The target is an ATP-binding cassette domain-containing protein from the Terrabacteria group, possibly a single domain of it.

Target sequence: MKIAVMGYSGAGKSTLAKALSGHYQCPLLYLDTVNFEPGWVERDPEKGREIVTRFMQNSSWVIDGNYARFYQPQRLQQADCIIWMNYARVRCFFRALKRYYRHKGRARESCAPGCVEKFDWAFAWWILWAGRTREKRAHYRQIVEQYAPKVVILKNDRQVARFLKNLP

Starting binder sequence: SKEDLMSVEEFKKLFLEMLEFRRKRQGVDVSETLKAVRENDSFEVYKKILRGLIKELPDTNPFKIMVKALLMVAERQEKLHKEAAQ

Predicted complex (target, then binder):
Amino acid sequence: MKIAVMGYSGAGKSTLAKALSGHYQCPLLYLDTVNFEPGWVERDPEKGREIVTRFMQNSSWVIDGNYARFYQPQRLQQADCIIWMNYARVRCFFRALKRYYRHKGRARESCAPGCVEKFDWAFAWWILWAGRTREKRAHYRQIVEQYAPKVVILKNDRQVARFLKNLP
Amino acid sequence: SKEDLMSVEEFKKLFLEMLEFRRKRQGVDVSETLKAVRENDSFEVYKKILRGLIKELPDTNPFKIMVKALLMVAERQEKLHKEAAQ
């Protein structure tokens, strides 16, 4: 089983990816841990691509993240299922804010080592617009159209719960 | 660049999404704000409304953070639109 999880920041991609990894007994990769070194320093993209290439040699996997720079066409082509977490941005904003207060000053396993949870203006701007500009929305639409038979669109926590309950 | 631009119409959608979410979660009457927005469609009007809300909302209200974020968006977008017009 190979599953690509994509979605807007604040939707809960990493939580869903972890649940899927546990259910199918698949290795799990968070692309944020590939893109960033400690302190939110971006990794050399070539080194990041090497990590992804090595990880994709597994016979099964769950990959959480959108990053086009890390072989996105290959990930989507090889995936048996592509999950698109298309949550409303105001919902994502408050979900991210609640998560920040719950985990204030601590790193999450879905983040690179030494990358603590934060909620600043740059992240708020990313959730509200920069991560879902017209161009980015068009890109997600194109993925859904291209891979339609294997795309699952989840828009809220009830749909996520129903999806998880009905997993084969 | 122009790819970072948010049209006034796109900002209006975001602002209305915030108002509806607040109405549902906090039970507030948003009708006067809706009238003001429907009759005017400019970043100037949105900034005025948002500044008023920031002044009135207590720091304990989680929507104050959202309102502050929207004000920063409106201010940045107004500046970017002026730059793009040159």

Every structure and every effect on binding here comes from computation, not measurement.

## Met72→Glu

The binder's Met72, in helix 4, rests against the target's Trp121. What would you expect Met72→Glu to do to binding?

It is predicted to strengthen it, and this variant becomes the template. Glu72 still lies against Trp121, and the binder's Arg76 now joins it. Glutamate may steady that arginine, one helical turn away, while its own carbon stem keeps touching the ring.

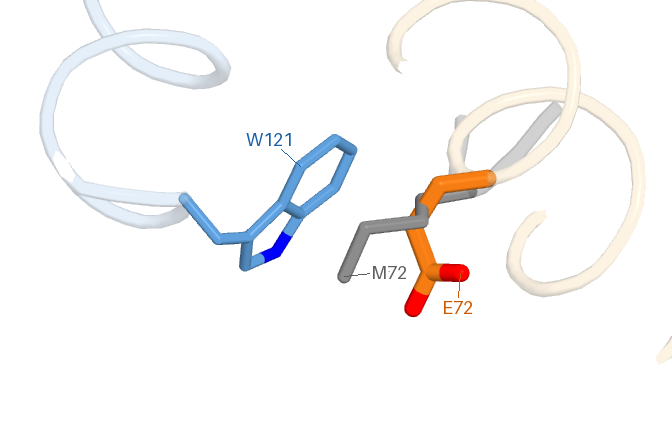
Met72→Glu beside target Trp121, with the old side chain gray, the new one orange and the target's residues blue. Each close-up shows one of several predicted models, with close polar atoms joined by dashes; the text goes by what most predictions agree on, which may be fewer bonds.

## Lys13→Arg

The binder's Lys13, in helix 1, just grazes the target's Arg89. Does Lys13→Arg give better affinity than the template has?

No, predicted affinity is poorer, and the template stays. Arg13 sits near the target's Arg137, so repulsion between positive charges is a likely cause.

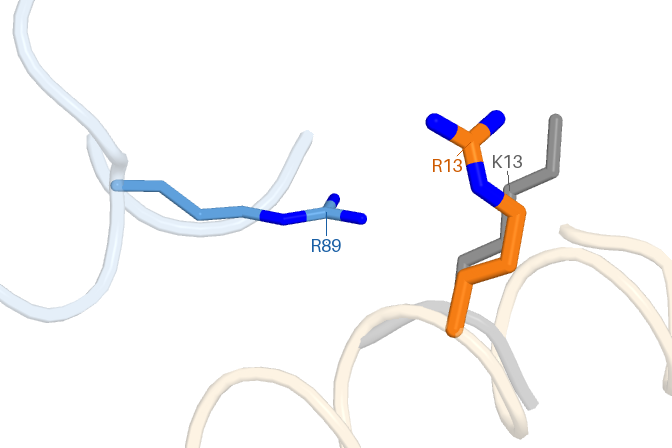
Lys13→Arg, shown with target Arg89.

## Glu17→Gln and Gln77→Tyr

In helix 1, the binder's Glu17 lies against the target's Arg89 and forms a salt bridge with it. In helix 4, Gln77 brushes the target's Trp125. Is a variant with Glu17→Gln and Gln77→Tyr predicted to improve on the template?

No, it is a large step backward and is dropped. The prediction cannot place it reliably on the target. Neutral glutamine cannot keep the salt bridge, which may explain the loss, but the bulky tyrosine could also contribute.

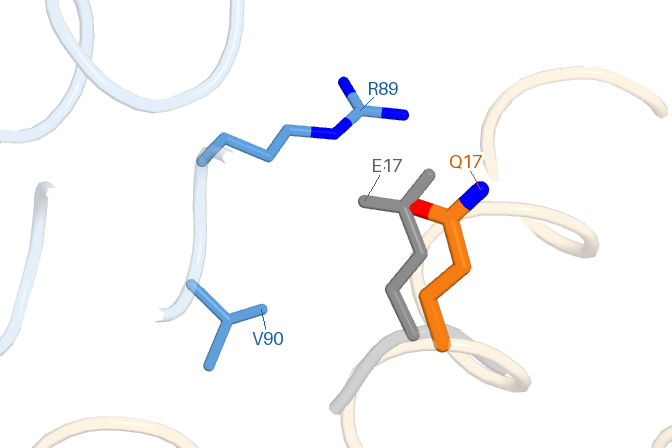
Glu17→Gln near target Arg89 and Val90, with the variant laid onto the template's pose.

## Thr33→Ser and Glu72→Met

The binder's Thr33, in helix 2, has no regular contact with the target, while Glu72 touches the target's Trp121. What is the net effect of Thr33→Ser with Glu72→Met?

The computed result is a large loss in binding, so neither edit is kept. No dependable binding position emerges. Restoring methionine undoes the earlier gain, and serine might unsettle helix 2, but their shares cannot be separated.

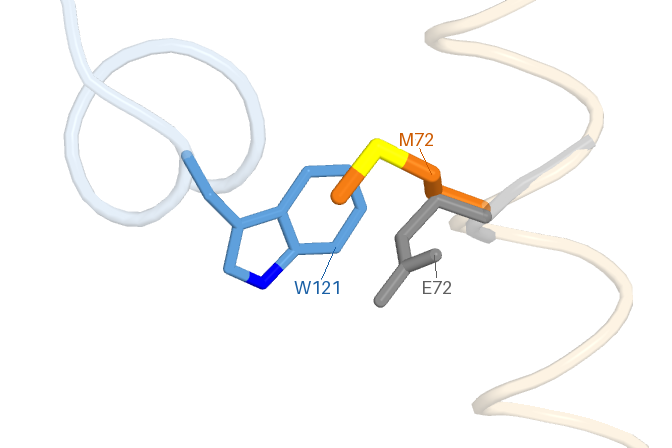
Glu72→Met beside target Trp121, with the variant superimposed on the template's pose.

## Glu17→Ala and Arg25→Ile

In helix 1, the binder's Glu17 pairs with the target's Arg89, and Arg25 sits near the like-charged Arg91 of the target. Suppose Glu17→Ala and Arg25→Ile were introduced. What would happen to binding?

It is predicted to weaken greatly, and the template stands. The variant's placement is uncertain. Any relief from repulsion may be outweighed by losing the salt bridge, though isoleucine could be harmful itself.

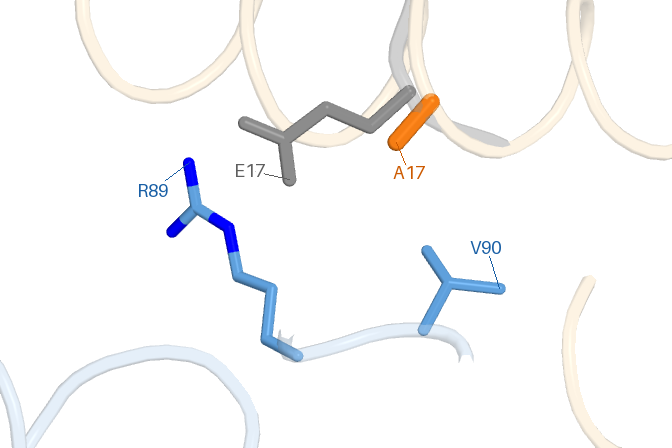
Glu17→Ala near target Arg89 and Val90, with the variant laid onto the template's pose.

## Met18→Leu

The binder's Met18, in helix 1, makes only glancing contact with the target's Val90. What would you expect from Met18→Leu?

Predicted binding falls sharply, and methionine stays. The modelled complex becomes unreliable, which so faint a contact does not explain. Branched leucine may fit poorly among the binder's own helices.

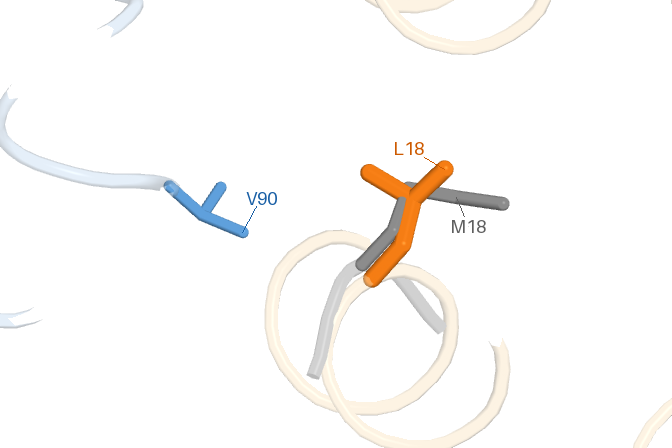
Met18→Leu beside target Val90.

## Phe63→Leu

The binder's Phe63, in helix 4, leans on the target's Phe94. Does Phe63→Leu give better affinity?

No, computed affinity is far poorer, and the edit is discarded. The variant finds no convincing position. Leucine is hydrophobic too, but probably cannot reproduce the fit of a flat ring against Phe94.

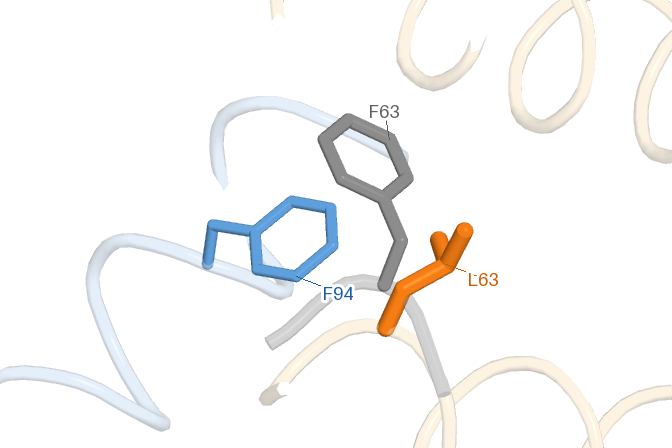
Phe63→Leu beside target Phe94.

## Lys13→Asp

The binder's Lys13 lightly touches the target's Arg89. Is Lys13→Asp predicted to be an improvement?

No, the two are roughly equal, so the template keeps lysine. Asp13 makes no lasting target contact, although the binder's Leu70 now meets the target's Leu128. Aspartate may be too short to profit from the nearby arginines, whereas long Arg13 could reach far enough to be repelled.

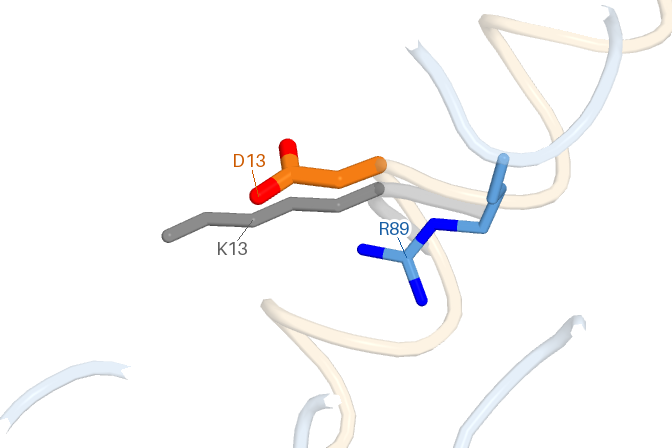
Lys13→Asp, shown with target Arg89.

## Phe63→Trp

The binder's Phe63 sits against the target's Phe94. What is the net effect of Phe63→Trp?

A large loss in binding is predicted, and phenylalanine stays. The variant cannot be placed with confidence. Since both smaller leucine and larger tryptophan fare badly, this spot seems to need phenylalanine's particular size and shape.

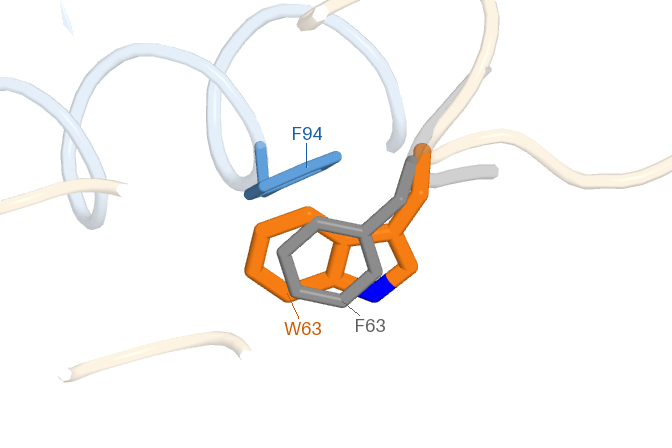
Phe63→Trp beside target Phe94.

## Gly52→Lys and Met66→Gly

The binder's Gly52, in helix 3, makes no consistent target contact. Met66, in helix 4, nestles among the target's Val90, Phe93, Phe94 and Leu128. What would happen with Gly52→Lys and Met66→Gly?

Binding is expected to weaken greatly, so both edits are dropped. The binder's position becomes doubtful. Glycine would leave a hydrophobic hollow unfilled and loosen the helix, although Lys52 might also disturb the fold.

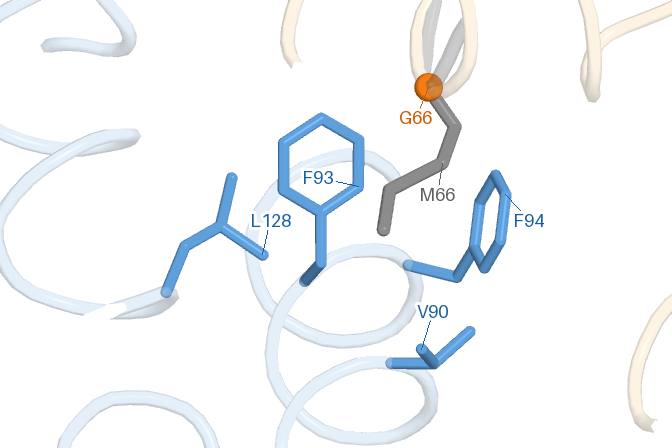
Met66→Gly among target Val90, Phe93, Phe94 and Leu128, with the variant overlaid on the template's pose.

## Phe21→Tyr

The binder's Phe21, in helix 1, covers the target's Val90 and Phe94. What would you expect Phe21→Tyr to do?

It is predicted to strengthen binding, and this variant becomes the template. Tyr21 keeps the same partners, so the contacts do not explain the gain. Its hydroxyl may suit the edge of the hydrophobic patch while the ring preserves the fit.

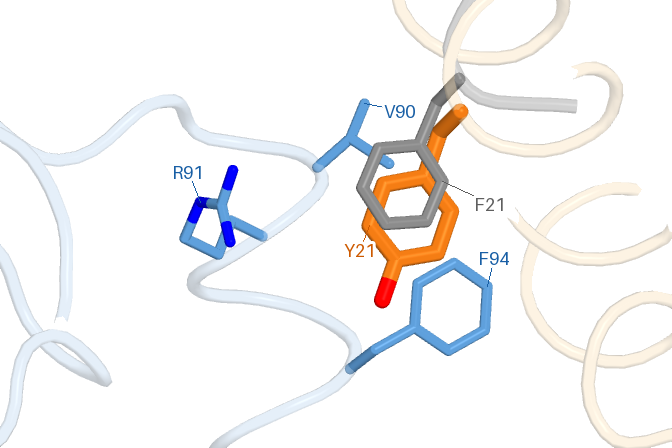
Phe21→Tyr near target Val90, Arg91 and Phe94.

## Ile65→Lys

The binder's Ile65, in helix 4, touches the target's Phe93, Leu97 and Tyr101. Does Ile65→Lys give better affinity?

No, predicted affinity is far poorer, and isoleucine stays. No trustworthy complex emerges. Burying a charge among these largely nonpolar side chains is probably costly.

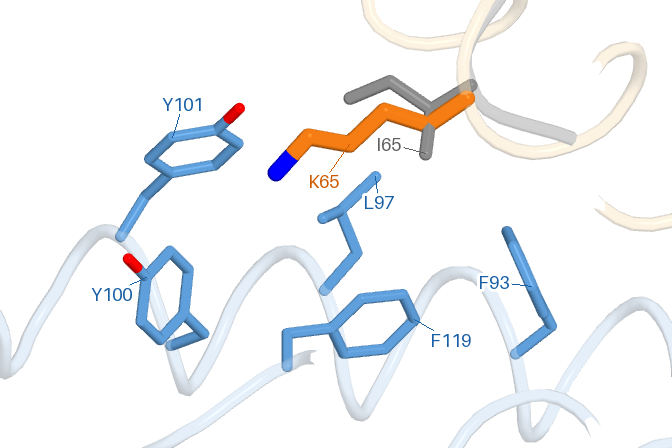
Ile65→Lys near target Phe93, Leu97, Tyr100, Tyr101 and Phe119, with the variant laid onto the template's pose.

## Pro62→Leu and Ala69→Tyr

In helix 4, the binder's Pro62 skims the target's Phe94 and Leu97, and Ala69 touches the target's Phe93. Is a variant with Pro62→Leu and Ala69→Tyr predicted to improve on the template?

Yes, it is an improvement, and both edits are carried forward. Leu62 lies against the target's Phe94, Leu97, Lys98 and Tyr101. Tyr69 keeps Phe93 and reaches the target's Phe119, Asp120, Trp121 and Ala124.

Elsewhere, the binder's Leu5 gains a backbone hydrogen bond to target Trp129. The binder's Ile65 loses target Phe93, and its Glu17 keeps only the salt bridge to target Arg89. Both larger side chains appear to fill unused space, but neither can be credited alone.

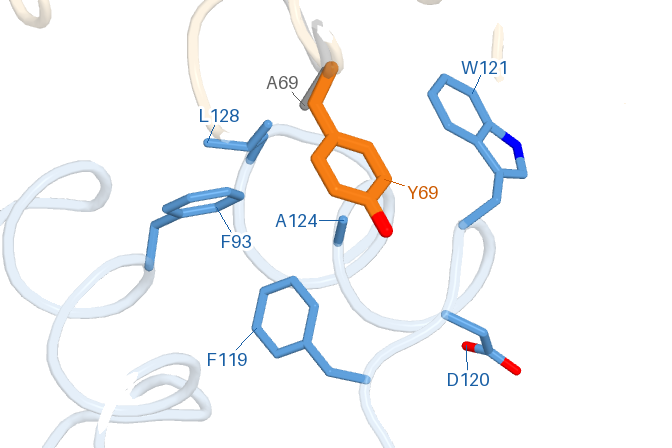
Ala69→Tyr among target Phe93, Phe119, Asp120, Trp121, Ala124 and Leu128.

## Glu17→Trp and Met66→Ala

The binder's Glu17 bridges to the target's Arg89, while Met66 contacts the target's Val90, Phe93 and Phe94. What is the net effect of Glu17→Trp with Met66→Ala?

The prediction is a large loss in binding, and the template is unchanged. The binder has no clear placement. One edit removes a charge pair and the other shrinks a central hydrophobic side chain, so either could be responsible.

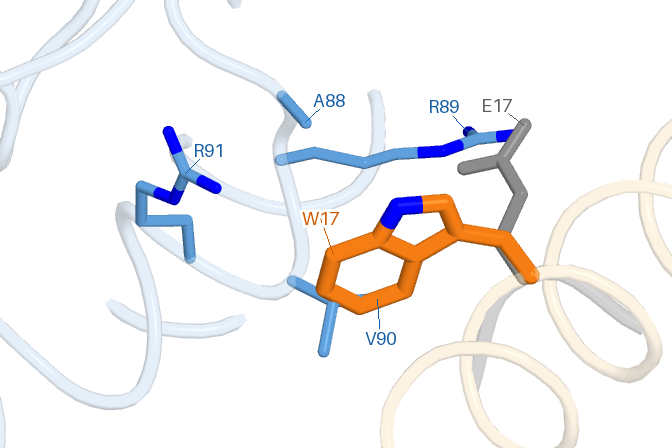
Glu17→Trp near target Ala88, Arg89, Val90 and Arg91, with the variant superimposed on the template's pose.

## Tyr21→Leu

The binder's Tyr21 rests on the target's Val90 and Phe94. Suppose Tyr21→Leu were introduced. What would happen?

Binding is predicted to weaken, so tyrosine stays. Leu21 touches the same residues, but the binder's Leu62 and Ile65 lose the target's Tyr101, and the binder's Arg25 comes near the target's positive Lys98. Without the ring, the binder may sit a little differently.

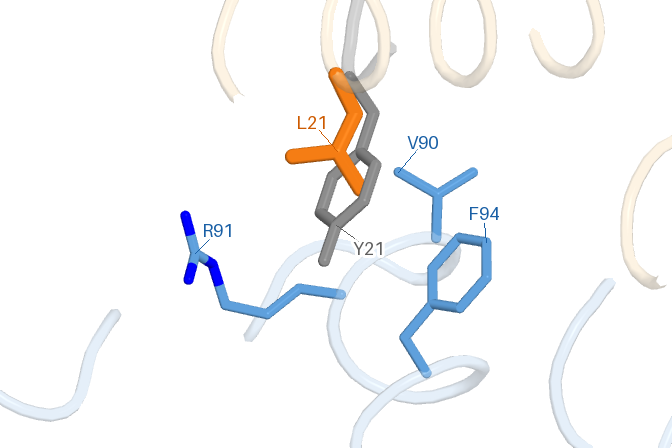
Tyr21→Leu near target Val90, Arg91 and Phe94.

## Tyr21→Met

The binder's Tyr21 lies over the target's Val90 and Phe94. What would you expect Tyr21→Met to do?

It is predicted to weaken binding greatly and is not kept. The variant's position cannot be pinned down. Together with the leucine result, this suggests that a rigid aromatic ring matters more here than hydrophobicity alone.

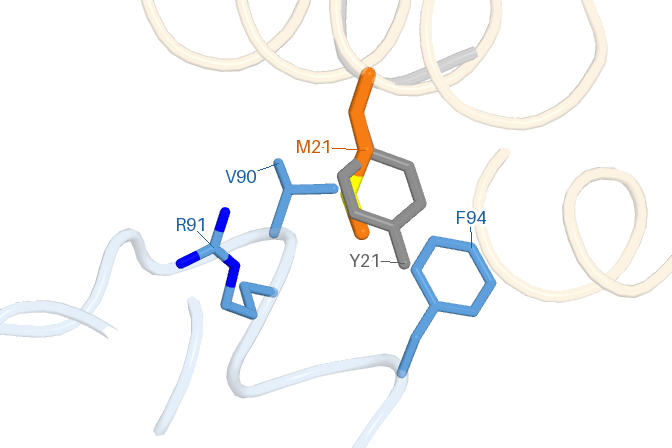
Tyr21→Met near target Val90, Arg91 and Phe94, with the variant laid onto the template's pose.

## What the target wants

The best design carries Phe21→Tyr, Pro62→Leu, Ala69→Tyr and Met72→Glu. It is predicted to bind far better than the starting binder, with a confidently modelled interface.

Final binder sequence: SKEDLMSVEEFKKLFLEMLEYRRKRQGVDVSETLKAVRENDSFEVYKKILRGLIKELPDTNLFKIMVKYLLEVAERQEKLHKEAAQ

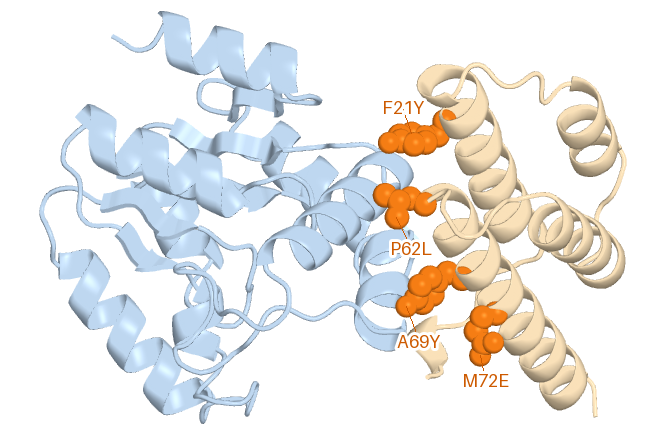
The whole final complex, with the target pale blue, the binder pale orange and the side chains that differ from the start as orange spheres.

The predictions favor close hydrophobic cover of the target's Val90, Phe93, Phe94, Leu97 and Tyr101. On the binder, that means an aromatic ring at 21, preferably tyrosine, and nonpolar side chains like Ile65 and Met66. Leu62 and Tyr69 are favored as a pair, extending the cover toward the target's Phe119 and Trp121. Glutamate is preferred to methionine at 72, where it meets Trp121 alongside the binder's Val73 and Arg76. The binder's Met18 and Phe63 are best left alone, although neither is among the final model's main contacts.

At the edge, the binder's Met6 rests on the target's Trp125 and Trp129, and its Leu14 on Arg89 and Leu128. The binder's Glu10 and Glu17 pair with the target's Arg134 and Arg89. Of these binder positions only 17 is edited, always alongside another change.

The predictions argue against arginine at binder position 13, lysine at 65, and leucine or methionine at 21. With less certainty, because the edits come in pairs, they also argue against removing the negative charge at 17 or shrinking the side chain at 66.